# An antibody Fv against a GIY-YIG domain protein

Target, a GIY-YIG domain-containing protein from the Parcubacteria group (possibly a single domain of it): MYFLYVLKSIERGRRYIGIAKDIDKRLFEHNSGRVRSTKAYIPWHVVHKEVYDTKMDARNREAELKRHSWKRNELFNSLGI

Starting Fv: VH: QVQLLESGAVLARPGTSVKISCKASGFDIIYYAIHWVKQRPGQGLEWIGGNNLEDDEVMYDPKFQGRVTITADTSTSTVFMELSSLRSEDTAVYYCARRRNTAFAYWGQGTLVTVSS VL: DIQMTQSPSSLSASVGDRVTITCKASQDIERQLSWYQQKPEKAPKSLIYYAKFLADGVPSRFSGSGSGTDYTLTISSLQPEDFATYYCLQLLKFPKTFGGGTKVEIK

Folding the sequences together gives this model.
């Protein structure tokens, strides 16, 4: 199984969309400064997850959200973020 | 354009087997799970199983474990479901389906299997 | 296994009525729930994904809500083409499980 996840920076209001097999492990990597694109905005917390059967299913959802701002905004608005 | 095309209706005798095909177009079945759903006449929908060729895994509902086999031929973009030891309660329409987001967005047209003595 | 209890099993309604259908899961399904419409002799059609988002091309009179174990599909003003059977599905865990269905009939 794969997950699509959304992080929110606790102090900076930034959001990050990613995929992972293990969200807890991946969150630890983000908050340990091991991810180049997110290390400037530590700490992060998980605000959303979706479960998928395959990596490609999760990757397509990730791509959809990154490519289409109205889909991304629909999701973020529904979460109050 | 994603499409799923199933094989034609089958009339079968009890105790035999049936193998239904689901031909996929517009995507690669290596990367997308194909799920199978049963519907008896006048009854609801029931999930049978799904394959994950990416991880070389097949998951079945325990109610079907041992009688259902899901296989694939990537060279023809076709997924198969075989149901053995047929009984009258196996008379149903069988759908294949694929996800988009958190829903089955793409469905085959359904294959009617009729089991009669 | 996660059990999905859908209610009512059937209802009669008139064009223009507000219709509410519920699904209750035996455990938290984390909004990993979808809604489907099925007409006789046709494959199901996806209406709602992730408990609340409309699938492409679905009219805005359809809405979904809920979290945890309790989920609702609402049709705000029933149209003639909405007489059908409706199903929920949880996609969080194997085996994937459908609700028992709700048949919406003309009064």
């Amino acid at each position: 199984m794969y997950f699509l996840y959304v992080l929110k920076s606790i102090e900076r209001g930034r959001r990050y969309i990613g995929i992972a097999k293990d969200i807890d492990k991946r969150l630890f990597e983000h908050n340990s400064g091991r991810v180049r694109s997110t290390k400037a905005y530590i700490p992060w917390h998980v605000v959303h997850k979706e479960v998928y059967d395959t990596k490609m299913d999760a990757r397509n959802r990730e791509a959809e959200l990154k490519r289409h701002s109205w889909k991304r905004n629909e999701l973020f608005n529904s979460l109050g973020i | 354009q994603v499409q799923l095309l199933e094989s034609g209706a089958v009339l079968a005798r009890p105790g035999t087997s049936v193998k239904i095909s689901c031909k996929a177009s517009g995507f690669d079945i290596i990367y997308y799970a194909i799920h199978w759903v049963k519907q008896r006449p006048g009854q609801g929908l029931e999930w049978i199983g799904g394959n994950n060729l990416e991880d070389d895994e097949v998951m079945y509902d325990p109610k079907f474990q041992g009688r259902v086999t899901i296989t694939a031929d990537t060279s023809t973009s076709t997924v198969f479901m075989e149901l053995s030891s047929l009984r009258s309660e196996d008379t149903a329409v069988y759908y294949c389906a694929r996800r988009r987001n958190t829903a089955f967005a793409y469905w085959g047209q359904g294959t009617l299997v009729t089991v009669s003595s | 296994d996660i059990q999905m209890t859908q209610s009512p099993s059937s209802l009669s309604a008139s064009v223009g009525d507000r219709v509410t259908i519920t699904c209750k899961a035996s455990q938290d399904i984390e909004r990993q729930l979808s809604w489907y419409q099925q007409k006789p002799e046709k494959a199901p059609k996806s209406l709602i994904y992730y408990a609340k988002f409309l699938a492409d091309g679905v009219p805005s009179r359809f809405s979904g809500s809920g979290s945890g174990t309790d989920y609702t599909l609402t049709i705000s003003s029933l149209q003639p083409e909405d007489f059908a059977t409706y199903y929920c599905l949880q996609l969080l865990k194997f085996p994937k499980t459908f609700g028992g269905g709700t048949k919406v009939e003309i009064k």

The site combines a strand running from target H48 to Y52, a loop at D53 and T54, and helical surfaces spanning K55 to E64 and K71 to L79. Binder residues always carry the prefix VH or VL, and unprefixed residues belong to the target. Numbering is sequential along each chain and follows no antibody scheme.

All structures and binding outcomes here are computational estimates, and none has been measured. Each variant is built on and compared with the working design, the best one so far, which at first is the starting Fv.

## The heavy-chain loops and the target strand

VH R100Q with VH T102W, both in CDR-H3, underperforms the working design by a wide margin in silico. VH R100 forms a salt bridge with E64, though it also lies near the like charge of K71, and VH T102 only grazes E50 and Y52. The variant cannot be placed on the target with confidence. Lost charge or tryptophan's bulk could be responsible, and the pair does not separate them.

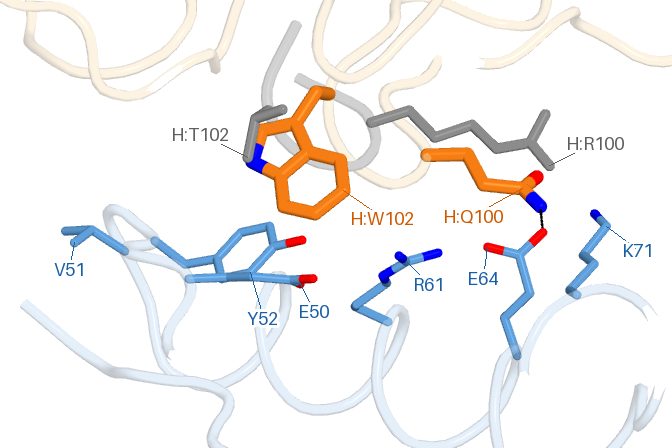
VH R100Q and VH T102W near E50, Y52, E64 and K71, with old side chains in gray, new ones in orange and target residues in blue. Here and below, any dashes link polar atoms that lie close in one sampled model; the discussion ignores those that don't recur across predictions.

VL Q32E, in CDR-L1, performs on a par with the working design in silico. The glutamine hydrogen-bonds to the backbone of K49 and V51 and rests against E50. Glutamate keeps the V51 bond and lies against E50 and V51, while VL Y50 picks up a bond to the K49 backbone. VL L92 leaves V51 and VL K96 loses its salt bridge with D53, so gains and losses may cancel. The change is set aside.

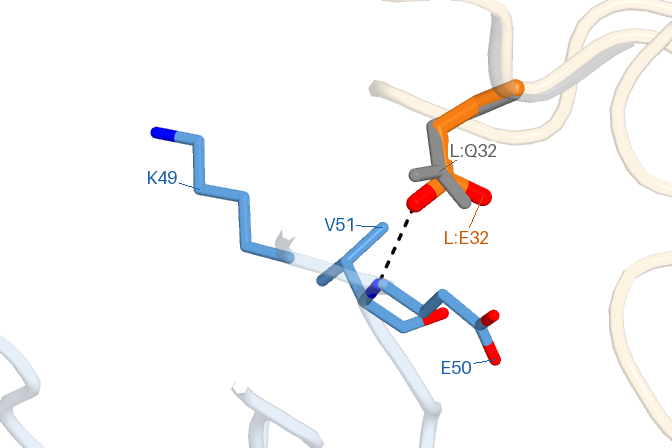
VL Q32E beside K49, E50 and V51.

With VH D55E, in CDR-H2, the computed outcome is essentially unchanged. The aspartate only brushes K21, and the longer glutamate finds no steady partner. Neighbouring VH E54 loses its hydrogen bond to the K55 backbone at no evident cost. The working design keeps its aspartate.

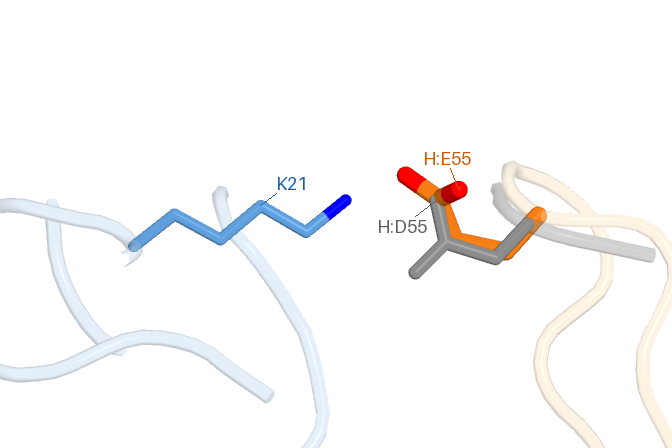
VH D55E and target K21.

Pairing VH R99K with VH N101S gives a variant that underperforms in silico. VH R99 bonds to the V51 backbone, lies against Y52 and forms a salt bridge with D53. Lysine preserves the polar links but not the Y52 packing, which may suit arginine's flat guanidinium group better. Serine adds a hydrogen bond to Y52 where asparagine made little contact. Other contacts shift too, including loss of the salt bridge between VL D56 and K71, so neither change can be blamed alone.

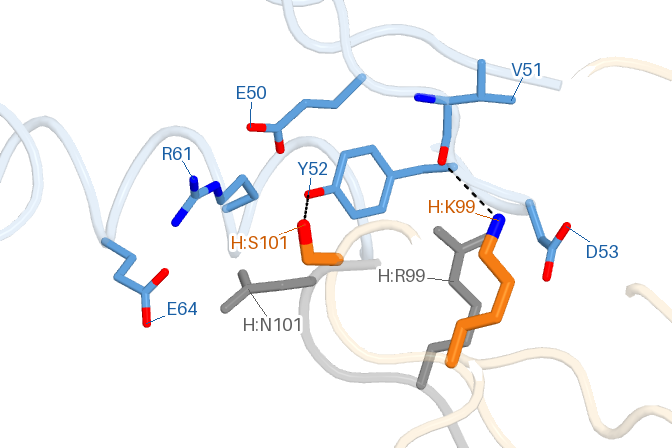
VH R99K and VH N101S with V51, Y52, D53 and E64.

VH R100K roughly matches the working design in silico and is not adopted. The arginine's salt bridge with E64 dwindles to a glancing contact, and the nearby like charge of K71 is no longer an issue. That bridge appears dispensable, at least while the position stays positive.

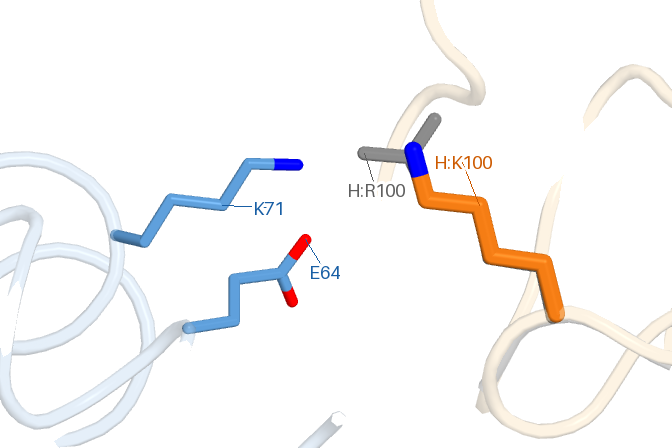
VH R100K near E64 and K71.

## CDR-L2 at the strand, and the interface rim

VL Q32E together with VL Y50F outperforms the working design in silico. The glutamate again bonds to the V51 backbone and sits against V51. Phenylalanine gives up tyrosine's hydrogen bond to H48 but keeps the ring against H48 and E50. As before, the VL L92 contact with V51 and the VL K96 bridge to D53 disappear. Since VL Q32E alone is neutral, removing the hydroxyl probably helps, either by itself or in concert with the glutamate. Both changes enter the working design.

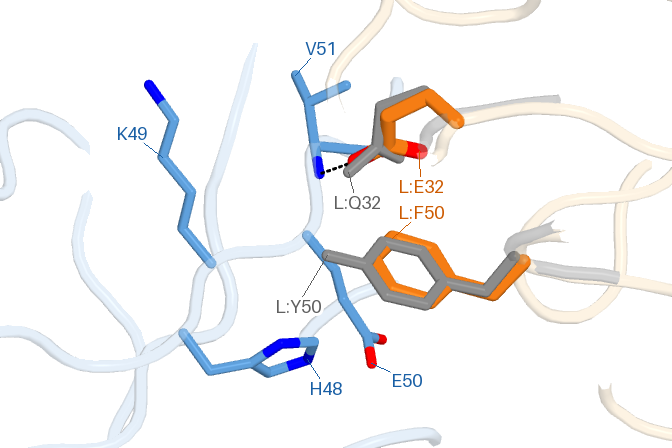
VL Q32E and VL Y50F along H48, K49, E50 and V51.

Next, VL F50Q underperforms heavily in silico. Glutamine still lies against H48 and E50 and adds a hydrogen bond to the K49 backbone, while VH T102 gains contact with E50 and VL K52 bonds to the S78 backbone. These contacts do not explain the drop. A rigid ring may cover this surface better than a flexible amide does in this setting.

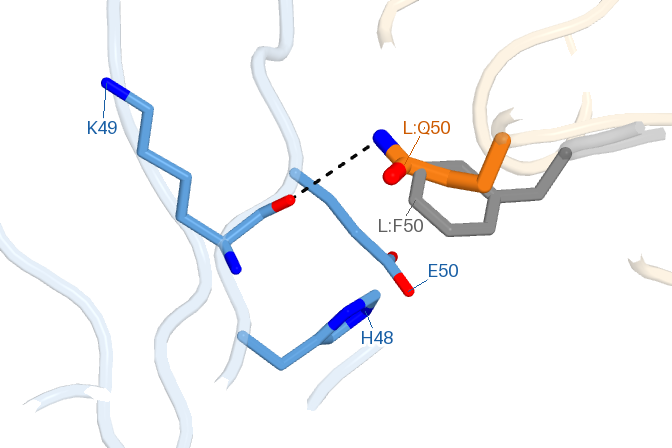
VL F50Q against H48, K49 and E50.

On the current background, VH D55E outperforms the working design in silico and is carried forward. Here both aspartate and glutamate form a salt bridge with K21. The difference lies elsewhere: VL K96 regains its bridge to D53, while VH Y32 leaves D57 and VH E54 loses its bond to the K55 backbone. The restored bridge may account for the gain. A change that was neutral earlier can evidently matter once other positions differ.

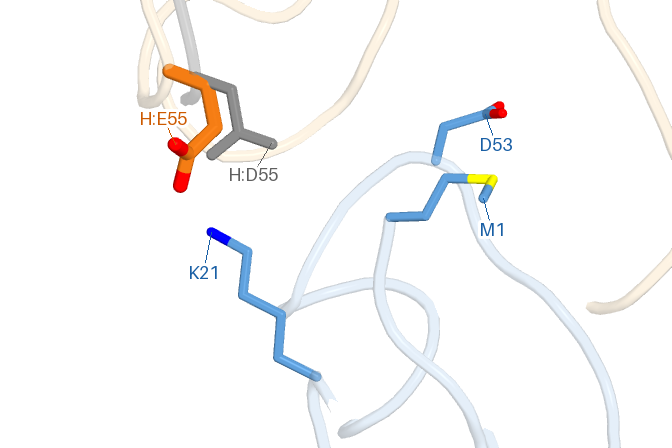
VH D55E with M1, K21 and D53.

VL L92P, in CDR-L3, leads to severe underperformance in silico. Leucine and proline both make only marginal contact with V51, so the contacts offer no explanation. Proline restricts the backbone and removes an amide hydrogen, which could disturb the loop that carries VL K96.

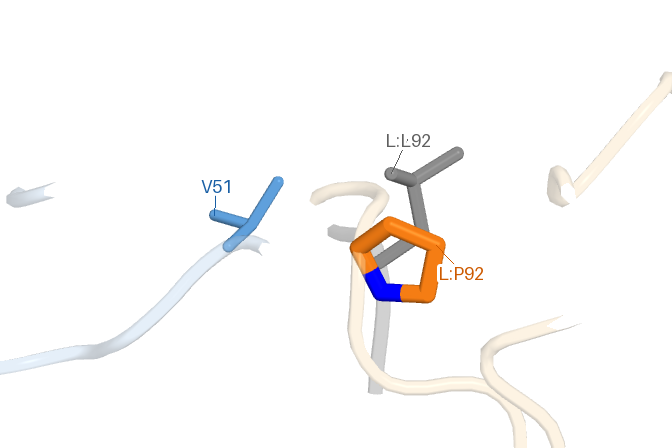
VL L92P beside V51.

## The E74 to L79 helix and the central loop

The variant with VL F53N and VL L92M greatly underperforms in silico. VL F53 lies across E74, L75 and S78, whereas VL L92 hardly reaches V51. No reliable bound arrangement emerges after the changes. A small polar amide seems a poor cover for the nonpolar surface around L75, although the methionine may also contribute.

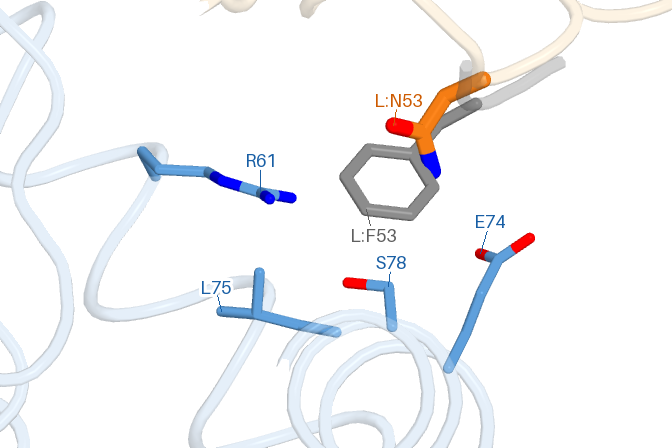
VL F53N with R61, E74, L75 and S78.

Combining the framework change VL Y49W with VL F53R also underperforms sharply in silico. Tryptophan settles against R61, which tyrosine only skimmed. Arginine abandons E74, L75 and S78 for a salt bridge with E50, bringing its charge close to that of R61, and VL K52 loses contact with S78. The new bridge probably fails to repay the uncovered helix and the repulsion, but tryptophan's share is unknown.

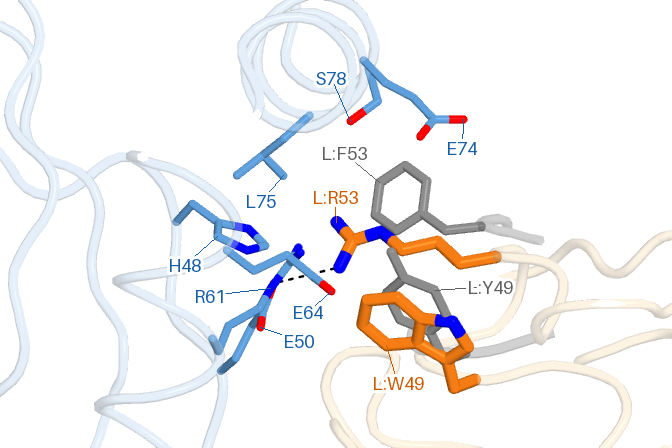
VL Y49W and VL F53R among E50, R61, E74, L75 and S78.

In CDR-H1, VH Y31I with VH A33H underperforms the working design by far in silico. VH Y31 makes a backbone hydrogen bond to T54 and rests on M56, while VH A33 sits just within reach of D53 and T54. The variant's position on the target is uncertain. Histidine may crowd the loop, or branched isoleucine may fit M56 less well than the ring.

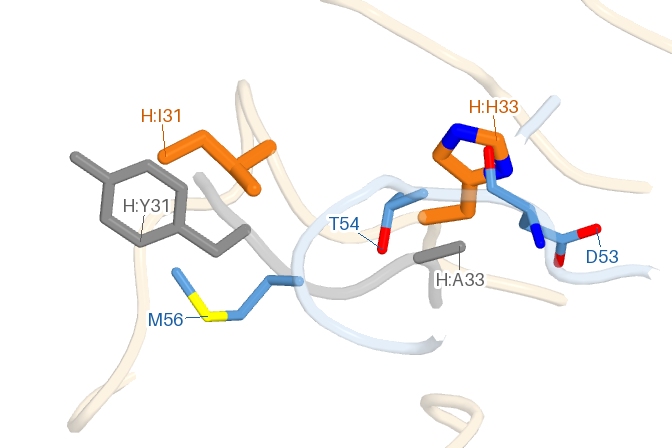
VH Y31I and VH A33H near D53, T54 and M56.

VL E32W plus VL Y49D likewise shows a large shortfall in silico. VL E32 lies against E50 and V51 and bonds to the V51 backbone, and VL Y49 lightly touches R61, E64, K71 and E74. Again the complex is too uncertain to assign new contacts. Tryptophan may be too large for the strand edge, and aspartate would bring negative charge near E64 and E74.

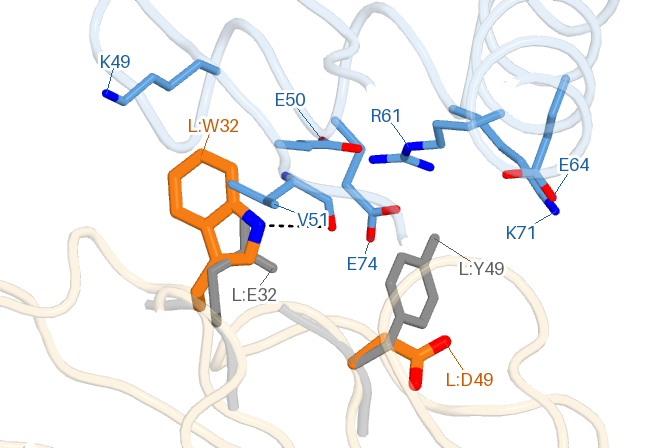
VL E32W and VL Y49D with E50, V51, R61, E64, K71 and E74.

Changing VH N101D and VL F94S together underperforms in silico. In the working design VH N101 hydrogen-bonds to E64. Aspartate cannot donate that bond and places a negative charge beside the glutamate, a plausible cause of the decline. Serine also loses the faint contact of VL F94 with D53, so the cost may be shared.

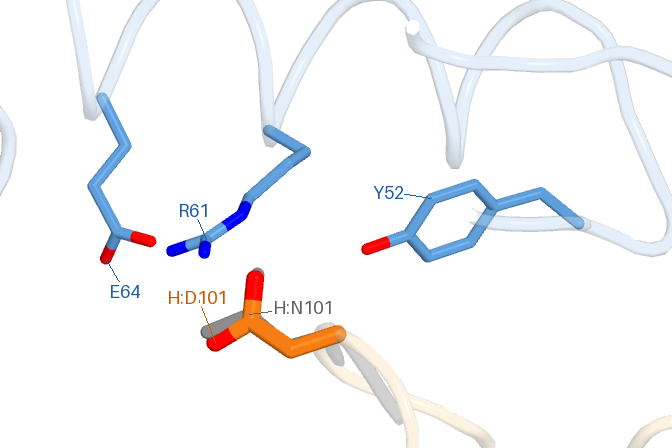
VH N101D near Y52, R61 and E64.

## CDR-L2 between helix and strand

VL K52V with VL F53L outperforms the working design in silico, and both are kept. The lysine's contact with S78 fades with valine. Leucine stays against E74 and L75 but no longer covers S78. Meanwhile, VL R31 and VL F50 both come to rest on L79. Smaller nonpolar side chains may let the light chain settle against this end of the helix, though neither change is tested alone.

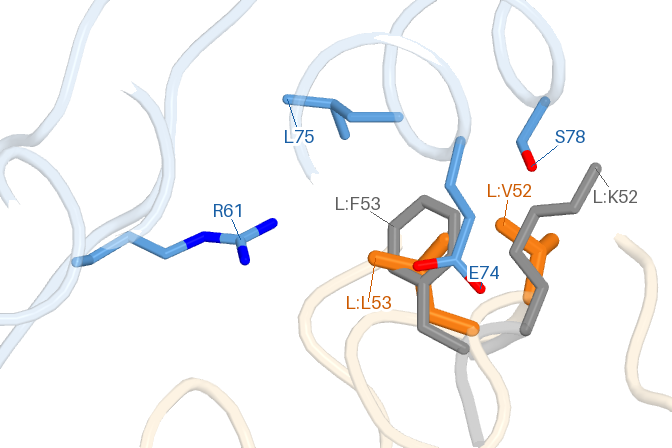
VL K52V and VL F53L with R61, E74, L75 and S78.

With VH V58I and VL F50Q, the design underperforms in silico. Neither valine nor isoleucine makes a steady target contact. VL F50 now spans H48, E50 and L79, and glutamine retains only E50. Gains between VH E55 and K21 and between VH T102 and Y52 do not make up the difference. Given the earlier single change, loss of the ring is the likelier cause.

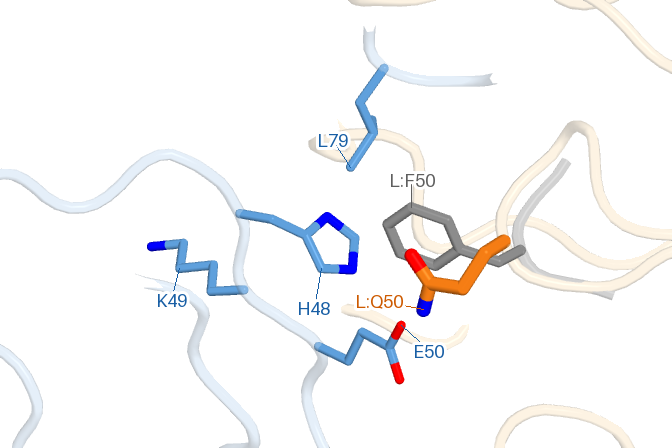
VL F50Q with H48, K49, E50 and L79.

VH T102G with VL F50Q comes out about level in silico, so the working design stands. Glutamine again holds only E50, and VL R31 loses L79, but VL Y49 gains a hydrogen bond to R61. Glycine, like threonine, scarcely touches Y52. It may let CDR-H3 adjust and offset the missing ring, although the contacts do not establish this. The cost of VL F50Q thus seems to depend on its surroundings.

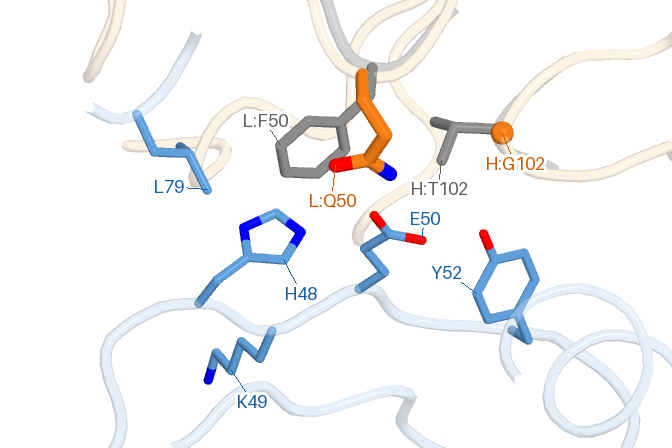
VH T102G and VL F50Q with H48, E50, Y52 and L79.

## The resulting design

The best design overall carries VH D55E and VL Q32E, Y50F, K52V and F53L. It far outperforms the starting Fv in silico, and its interface is predicted with confidence.

Final Fv: VH: QVQLLESGAVLARPGTSVKISCKASGFDIIYYAIHWVKQRPGQGLEWIGGNNLEEDEVMYDPKFQGRVTITADTSTSTVFMELSSLRSEDTAVYYCARRRNTAFAYWGQGTLVTVSS VL: DIQMTQSPSSLSASVGDRVTITCKASQDIERELSWYQQKPEKAPKSLIYFAVLLADGVPSRFSGSGSGTDYTLTISSLQPEDFATYYCLQLLKFPKTFGGGTKVEIK

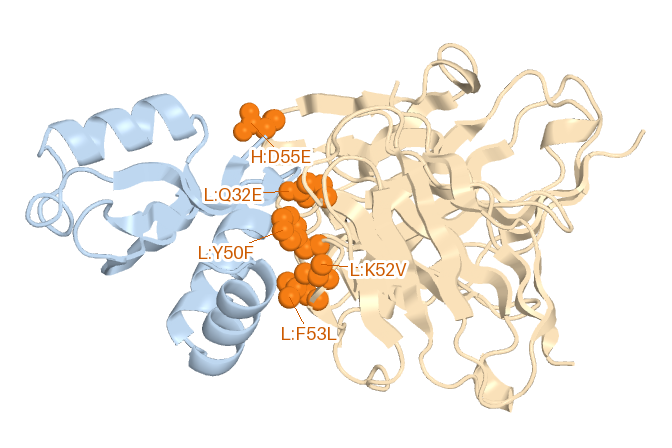
The whole final complex, with the target in pale blue, the binder in pale orange and side chains that differ from the start as orange spheres.

## What this target wants

The predictions favor a polar centre around D53, with salt bridges from VH R99 and VL K96 and hydrogen bonds from VH H35 and VH N52. Along the strand, VH R99 and VL E32 bond to the V51 backbone, and VL E30 pairs with K49. Glutamine also serves at VL 32.

On the helices, the favored designs keep VH Y31 and VH Y32 against M56, with the latter bonding to N60. E64 faces a positive residue at VH 100 and a neutral hydrogen-bond donor at VH 101, while VL D56 pairs with K71. Glutamate at VH 55 helps in one background, though its bridge to K21 is not a constant feature.

The light chain does best with nonpolar cover: phenylalanine at VL 50 across H48, E50 and L79, and leucine at VL 53 on E74 and L75, accompanied by valine at VL 52.

The predictions disfavor proline at VL 92 and, in most settings, glutamine at VL 50. Evidence from paired changes also argues, less firmly, against polar or charged residues at VL 53, an acid at VH 101 or VL 49, and added bulk at VH 33, VH 102 or VL 32. An extra hydrogen bond or salt bridge does not by itself improve predicted binding.